# Mutating a minibinder against a bacterial SET domain-containing protein

The target is a SET domain-containing protein from bacteria.

Target sequence: MPFIEQVSVKKSPLHGKGIFSNLLIPADTLILVIKGEYIDGAECERRENEEDNVYIFWNGEDSYIDTNNSDKIKFINHDCKPNCYVDNDDEDNLCLYAIRDIIEDEELTIDYGYDEIYENCNCSSCSNQ

Starting minibinder: GLKEATEADKARLKELFRQLRAAIRDLYAAIRAKRKAEIEALMKEIEALMAEIKELLSRAKFPGKLSPSYGLLLKEANDLVDYIKKQQ

Predicted starting complex, target first:
Amino acid sequence: MPFIEQVSVKKSPLHGKGIFSNLLIPADTLILVIKGEYIDGAECERRENEEDNVYIFWNGEDSYIDTNNSDKIKFINHDCKPNCYVDNDDEDNLCLYAIRDIIEDEELTIDYGYDEIYENCNCSSCSNQ
Amino acid sequence: GLKEATEADKARLKELFRQLRAAIRDLYAAIRAKRKAEIEALMKEIEALMAEIKELLSRAKFPGKLSPSYGLLLKEANDLVDYIKKQQ
Repeated sequence: MPFIEQVSVKKSPLHGKGIFSNLLIPADTLILVIKGEYIDGAECERRENEEDNVYIFWNGEDSYIDTNNSDKIKFINHDCKPNCYVDNDDEDNLCLYAIRDIIEDEELTIDYGYDEIYENCNCSSCSNQ
Repeated sequence: GLKEATEADKARLKELFRQLRAAIRDLYAAIRAKRKAEIEALMKEIEALMAEIKELLSRAKFPGKLSPSYGLLLKEANDLVDYIKKQQ
């Protein structure tokens, strides 16, 4: 079962709002299924370019999920050493999983790209070095 | 430090990701069709696109949030190329 009720949206030092754990979330836990409007690559491009939509997840092949209307997942922030990852399950749902144990009040993060992309990154891991 | 991305840089990044999305879609189709020459050509195209994207991001600062699709597509592109090379 997803742990969606075990995370909360709060103000984040990283960027605007973020998602925070309400309790310990063990490593490899399915935290939530990423839900939204399913669109193809052409519509993804249109929304990103014309509407400045920055809340779209790639969902495999030519499938994308626009989470702009989501309550929680749209607020997930980046970290170069994240505590969460995104992957498809056996039914092609896009899912958020814990990489490691996530303690109470810890912000959930994913890697939006590769380390080399964020040369001047202001994420928590880069700022604390 | 890095210079802030120009409007040309922003437009180029969007175009590179348009091409990357299309190449990944086409690579999945080529794999399903078992079209070996097409798989090889698309893998090389994807490698070139990834190299150009990484170069652009390394020399220009893109302020604000980038869509998660960008990072997820780059990760998938790397994984597909690595997988195909290991099959060879």

Every structure and binding outcome described here is a computed prediction, with no experimental measurement behind it.

## 1. Lys65Asn + Leu73Phe

The binder's Lys65, in the loop before helix 3, lies against target Val54 and hydrogen-bonds to target Tyr112 and the Lys74 backbone. Leu73, in helix 3, rests on target Trp58. With both mutated, predicted affinity falls sharply.

Phe73 still meets Trp58, but Asn65 makes no lasting contact. Asparagine is probably too short to stand in for lysine, although the bulkier ring at 73 may share the blame.

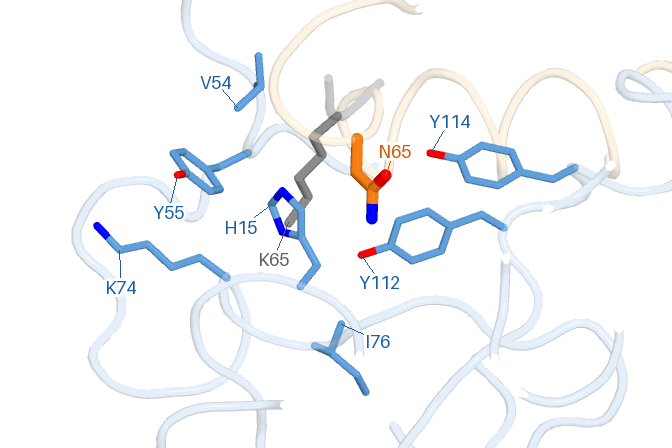
Lys65Asn, with the old side chain in gray, the new one in orange, and target residues, including Val54, Lys74 and Tyr112, in blue. The close-ups each come from a single predicted structure, whose polar contacts are dashed; a bond that most other predictions lack is treated as absent in the text.

## 2. Tyr28Trp + Lys75Ser

In the starting binder, Tyr28 of helix 1 leans on target Glu61, and Lys75 of helix 3 on target Tyr114. This candidate comes out far behind in the prediction.

Trp28 keeps the Glu61 contact, whereas Ser75 loses hold of the target. The simplest reading is that lysine's long aliphatic stem usefully covered Tyr114, though a cost from the tryptophan cannot be excluded.

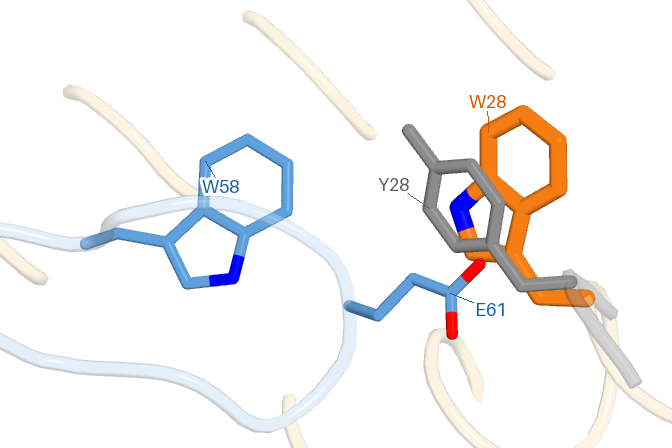
Tyr28Trp beside target Trp58 and Glu61.

## 3. Ser67Asn + Leu74Met

The binder's loop residue Ser67 touches target Val54 and hydrogen-bonds to Glu48 and the Ile56 backbone. Leu74, in helix 3, only grazes target Ile117. The modelled interaction gets stronger, and this candidate becomes the running best.

Asn67 keeps both hydrogen bonds and also reaches the target backbone at Asn53 and Tyr55. Met74 settles against target Glu116 and Ile117. An amide suits exposed backbone and methionine has the length to close a gap, so either could account for the gain.

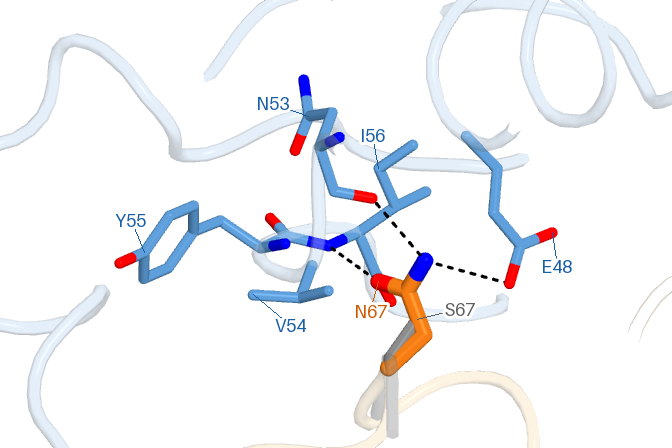
Ser67Asn with target Glu48 and the stretch from Asn53 to Ile56.

## 4. Arg21Leu + Leu72Asn

Arg21, in the binder's helix 1, forms a salt bridge with target Glu48 and lies along Cys44, Glu45 and Tyr64. Binder Leu72 sits against target Trp58 and Tyr112, sharing a main-chain hydrogen bond with the latter. The candidate is far inferior by the score.

The model cannot place this binder reliably, so there are no new contacts to interpret. Removing a charge partner while putting a polar amide among aromatic rings plausibly undermines both sites.

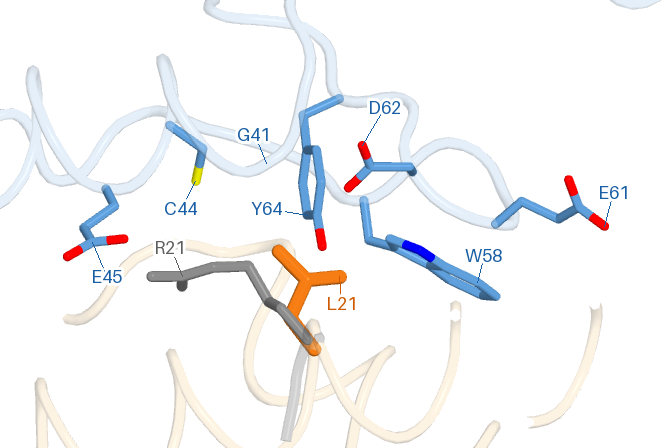
Arg21Leu overlaid on the earlier design's pose, near target Cys44, Glu45 and Tyr64.

## 5. Lys65Pro + Ser69Gln

In the running best, Lys65 touches target Val54 and Tyr55. Ser69, early in helix 3, pairs its backbone with that of target Ile56 and nestles among Phe57, Trp58 and Tyr64. Predicted affinity falls steeply.

Pro65 merely brushes target Tyr118. Gln69 hydrogen-bonds to target Glu48 and the Ile56 backbone, but the main-chain pairing is gone. Proline may distort the loop, or glutamine may be too large for so close an approach.

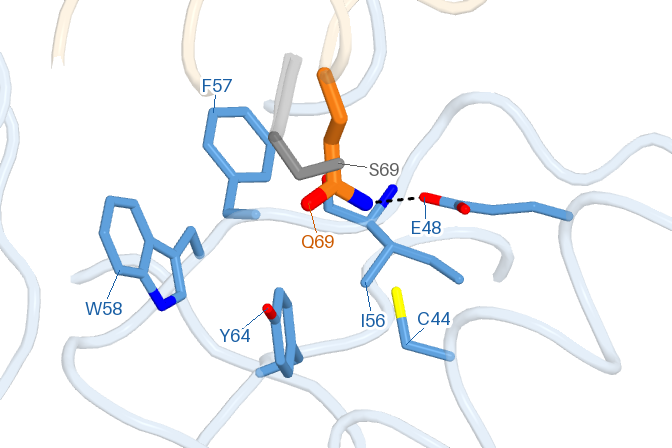
Ser69Gln among target Glu48, Ile56, Phe57, Trp58 and Tyr64.

## 6. Lys65Pro + Asn67Ser

The same proline again replaces the lysine lying on target Val54 and Tyr55. Binder Asn67, bonded to target Glu48 and the nearby backbone, reverts to serine. The modelled interaction gets much weaker.

Ser67 resumes its original contacts, while Pro65 now meets target His15. Proline is common to this candidate and the previous one, which makes it the likelier culprit, perhaps because it stiffens the loop and lacks lysine's reach.

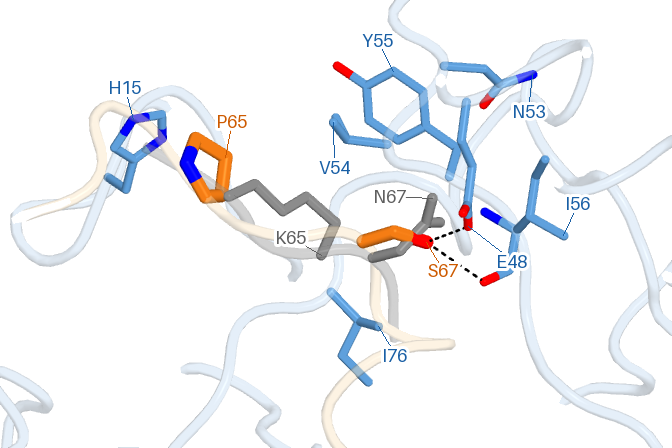
Asn67Ser and Lys65Pro with target His15, Glu48, Val54 and Ile56.

## 7. Arg21Gln + Lys65Leu

Two positive binder residues become neutral: Arg21, the partner of target Glu48, and Lys65, which covers target Val54 and Tyr55. The prediction puts this candidate far behind the running best.

No dependable binding arrangement emerges. This face of the target is rich in acidic residues, so losing positive charge is a reasonable explanation, though the two mutations cannot be separated.

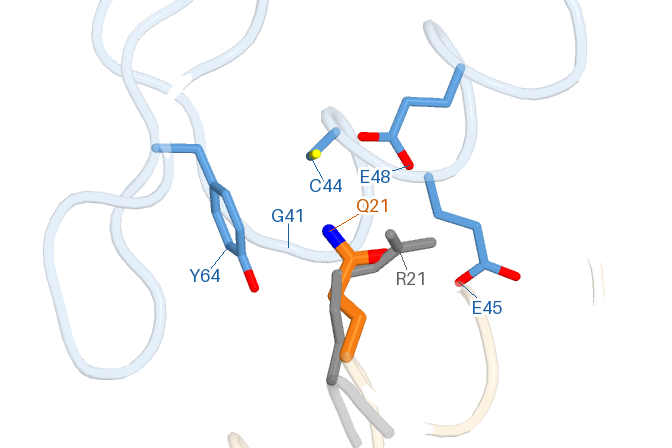
Arg21Gln near target Cys44, Glu45, Glu48 and Tyr64.

## 8. Arg18His + Tyr28Asn

Both mutations lie in the binder's helix 1, where Arg18 rests on target Glu45 and Tyr28 on target Glu61. Predicted affinity falls a long way.

His18 hydrogen-bonds to Glu45, but Asn28 has no stable partner. Binder Arg21 also slips off target Cys44 and Glu45, and binder Glu15 ends up near the like-charged Glu45. Lost packing and charge repulsion probably outweigh the new hydrogen bond.

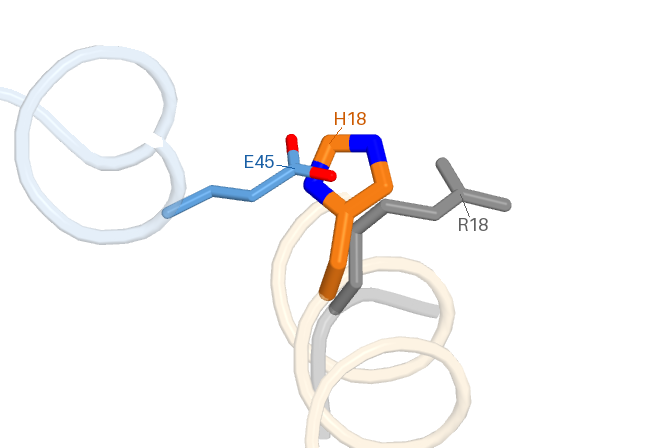
Arg18His beside target Glu45.

## 9. Leu57Trp + Asn67Tyr

Leu57, in the binder's helix 2, touches target Ile117, while Asn67 ties the loop to target Glu48 and the backbone of Asn53, Tyr55 and Ile56. By the model, this candidate is less likely to bind.

Trp57 spreads over target Ile117 and Tyr118. Tyr67 hydrogen-bonds to target Asp52 and the Glu48 backbone, abandoning asparagine's network. The large ring at 67 looks the more likely problem, and it could mask any benefit at 57.

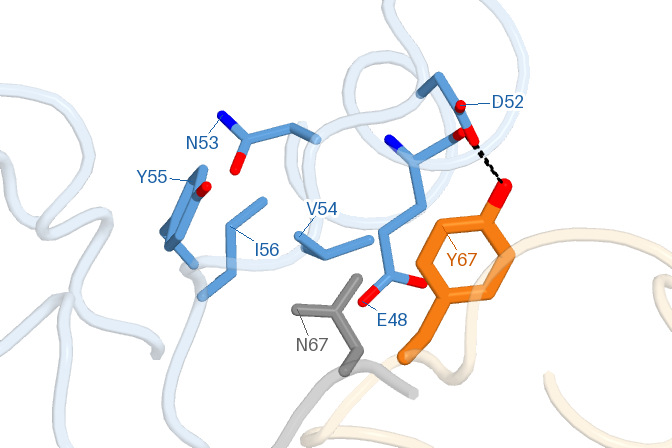
Asn67Tyr with target Glu48, Asp52, Asn53 and Val54.

## 10. Asn67Ser + Leu72Met

Binder Asn67, with its bonds to target Glu48 and the backbone, again becomes serine. This time the accompanying mutation is at Leu72, which contacts target Trp58 and Tyr112. Predicted affinity rises, and both mutations pass into the running best.

Met72 lies against target Phe57 and Trp58 and keeps the main-chain bond to Tyr112. Binder Ser67 and Ser69 both hydrogen-bond to target Glu48. Flexible methionine may fit the aromatic surface better, though its effect is not isolated. Serine is evidently acceptable at 67, which strengthens the case against proline in candidate 6.

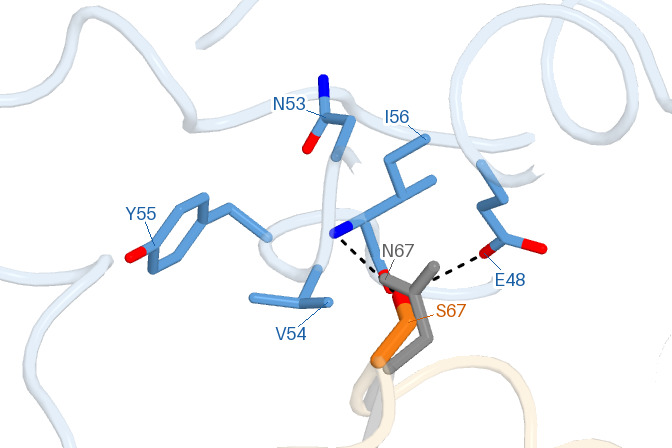
Asn67Ser facing target Glu48, Val54 and Ile56.

## 11. Arg25Met + Ser67Ala

Arg25, in the binder's helix 1, lies against target Asp62, and Ser67 hydrogen-bonds to target Glu48 and the Ile56 backbone. The modelled interaction gets weaker.

Met25 touches target Glu61 and Asp62 but offers them no complementary charge. Ala67 retains only the contact with target Val54, and binder Ser69 also loses its bond to Glu48. This suggests that a small residue at 67 needs a polar group too, although the lost arginine may contribute.

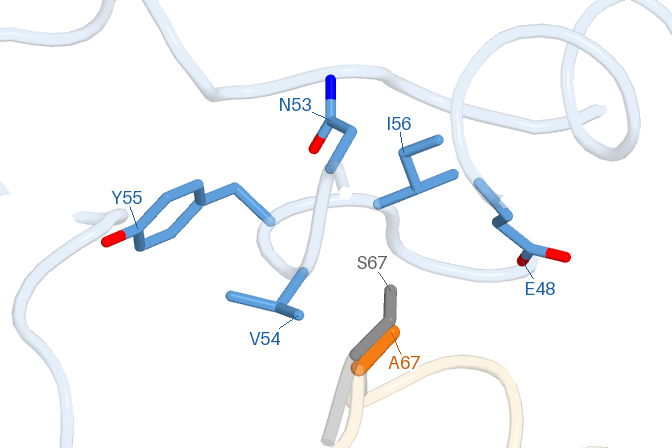
Ser67Ala alongside target Glu48, Val54 and Ile56.

## 12. Ala48Ser + Leu57Phe

In the binder's helix 2, Ala48 has no persistent contact with the target, while Leu57 meets target Ile117. This candidate is superior by the score and takes over as the running best.

Ser48 likewise stays out of the interface. Phe57 keeps Ile117 and adds target Tyr118, with the other contacts unchanged. Wider hydrophobic coverage is the natural explanation, though an indirect effect of the serine remains possible. Tryptophan reached the same pair in candidate 9, where either its extra bulk or Tyr67 may have cancelled the advantage.

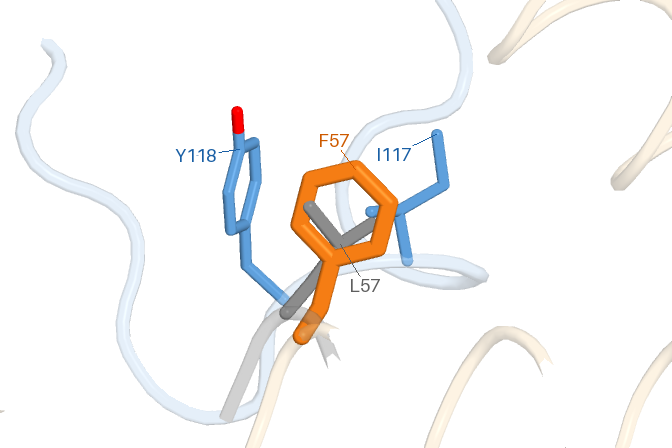
Leu57Phe against target Ile117 and Tyr118.

## 13. Met72Trp + Leu73Ile

These neighbours in the binder's helix 3 share target Trp58. Met72 also touches target Phe57 and bonds to the Tyr112 backbone, while Leu73 reaches target Tyr64. The pair comes out behind in the prediction.

Ile73 keeps leucine's partners. Trp72 extends to target Val86 and Tyr112 and hydrogen-bonds to the Asp111 backbone, but the main-chain bond to Tyr112 disappears. Binder Arg21, Ser67 and Pro68 each lose some packing, so accommodating the indole may nudge the binder out of position.

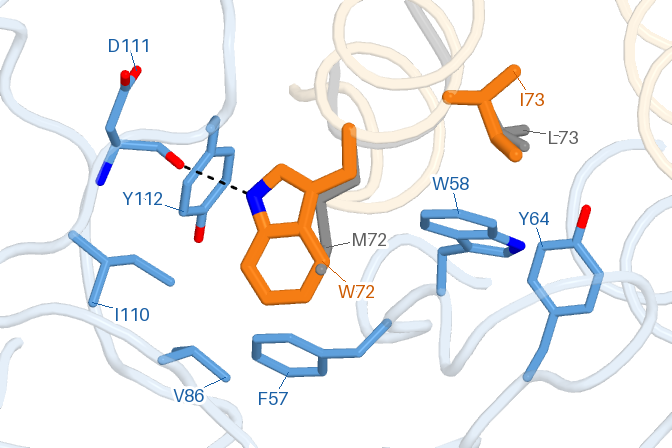
Met72Trp and Leu73Ile among target Phe57, Trp58, Tyr64, Val86, Asp111 and Tyr112.

## 14. Gly71Tyr + Glu76Met

Gly71, in the binder's helix 3, skims target Tyr112, Gly113 and Ile117, and binder Glu76 rests on target Trp58. With these mutations, predicted affinity falls.

Met76 stays on Trp58. Tyr71 contacts target Tyr112, Tyr114 and Ile117 and hydrogen-bonds to Tyr118. However, the backbone bonds from binder Leu66 to Tyr114 and from Met72 to Tyr112 are lost. Glycine probably permits a close main-chain approach that is worth more than the added ring.

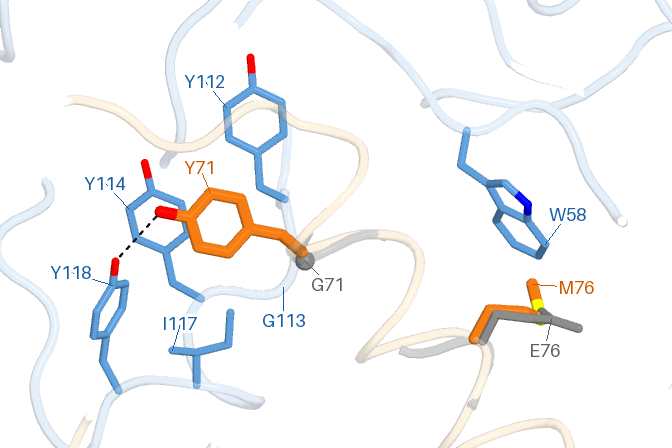
Gly71Tyr and Glu76Met with target Trp58, Tyr112, Tyr114, Ile117 and Tyr118.

## 15. Arg21Ala + Ser67Asp

Both binder residues engage target Glu48, Arg21 through a salt bridge and Ser67 through a hydrogen bond. The model rates this candidate much less likely to bind.

Ala21 is left with only a glancing contact to target Tyr64. Asp67 bonds to the target backbone at Tyr55 and Ile56, but places its carboxylate next to Glu48. That glutamate thus trades a positive partner for a negative neighbour, which plausibly explains the size of the loss.

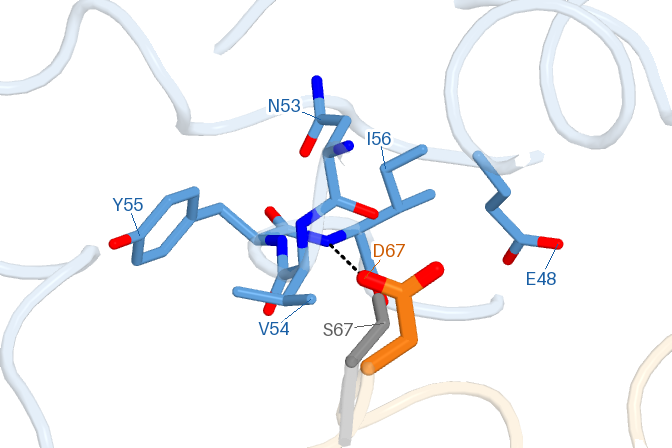
Ser67Asp near target Glu48, Val54, Tyr55 and Ile56.

## 16. Leu66Phe + Glu76Leu

Leu66, in the binder's loop, lies against target Tyr114 and Tyr118 and hydrogen-bonds to Tyr114 through its backbone. Binder Glu76 sits on target Trp58. The result is inferior by the score.

Leu76 keeps Trp58, but Phe66 only skirts target Val54, Tyr112 and Tyr114, and the backbone bonds of binder residues 66 and 72 are lost. The ring may fit poorly where leucine lay. Since candidate 14 also replaces Glu76 and loses the same bonds, a hydrophobic residue at 76 could be contributing in both.

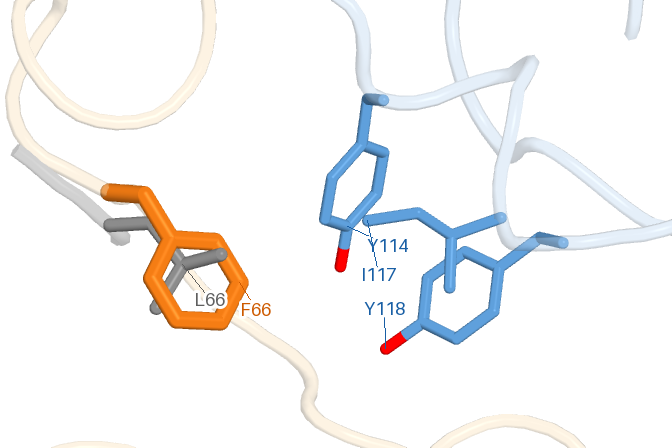
Leu66Phe beside target Tyr114, Ile117 and Tyr118.

## The final design

The overall best is candidate 12, which carries Ala48Ser + Leu57Phe + Leu72Met + Leu74Met, with position 67 back at serine. It comes out far ahead of the starting binder in the prediction, and its interface is modelled with confidence.

Final sequence: GLKEATEADKARLKELFRQLRAAIRDLYAAIRAKRKAEIEALMKEIESLMAEIKELFSRAKFPGKLSPSYGMLMKEANDLVDYIKKQQ

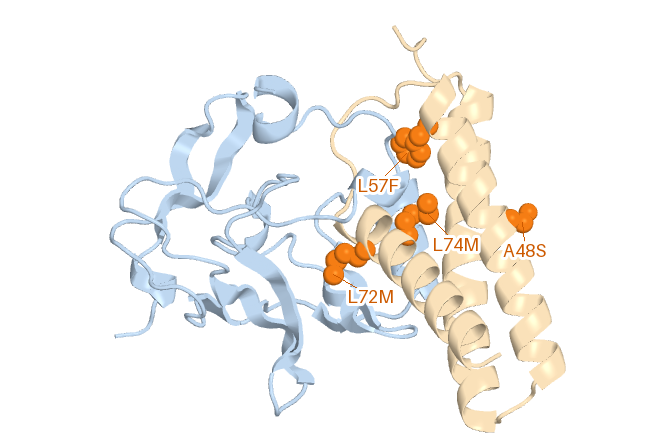
The whole final complex, with the target in pale blue, the binder in pale orange, and side chains that differ from the start as orange spheres.

## What this target wants from a binder

The predictions favor a polar anchor around target Glu48, built from binder Arg21 and small hydrogen-bonding residues: serine or asparagine at 67, and serine at 69. Along helix 1, binder Arg18, Arg25 and Arg32 complement target Glu45, Asp62 and Glu61, while Tyr28 covers target Trp58 and Glu61.

Around that anchor, the model prefers moderately sized hydrophobic side chains. Binder Pro68, Met72 and Leu73 cover the aromatic surface around target Phe57 and Trp58. Binder Phe57 and Met74 meet the target helix spanning Glu116 to Tyr118. Keeping Lys65, Leu66 and Gly71 appears to let the binder's loop and helix 3 approach closely enough for backbone hydrogen bonds.

Because the mutations come in pairs, individual blame remains an inference. Still, every candidate that replaces Arg21, Tyr28 or Lys65 falls far behind in predicted affinity, and those replacing Lys75 or Glu76 also lose ground. The predictions likewise argue against an acid or alanine at 67, a short polar residue at 72, and large rings at 66, 67, 71 or 72, which tend to come at the expense of existing backbone hydrogen bonds.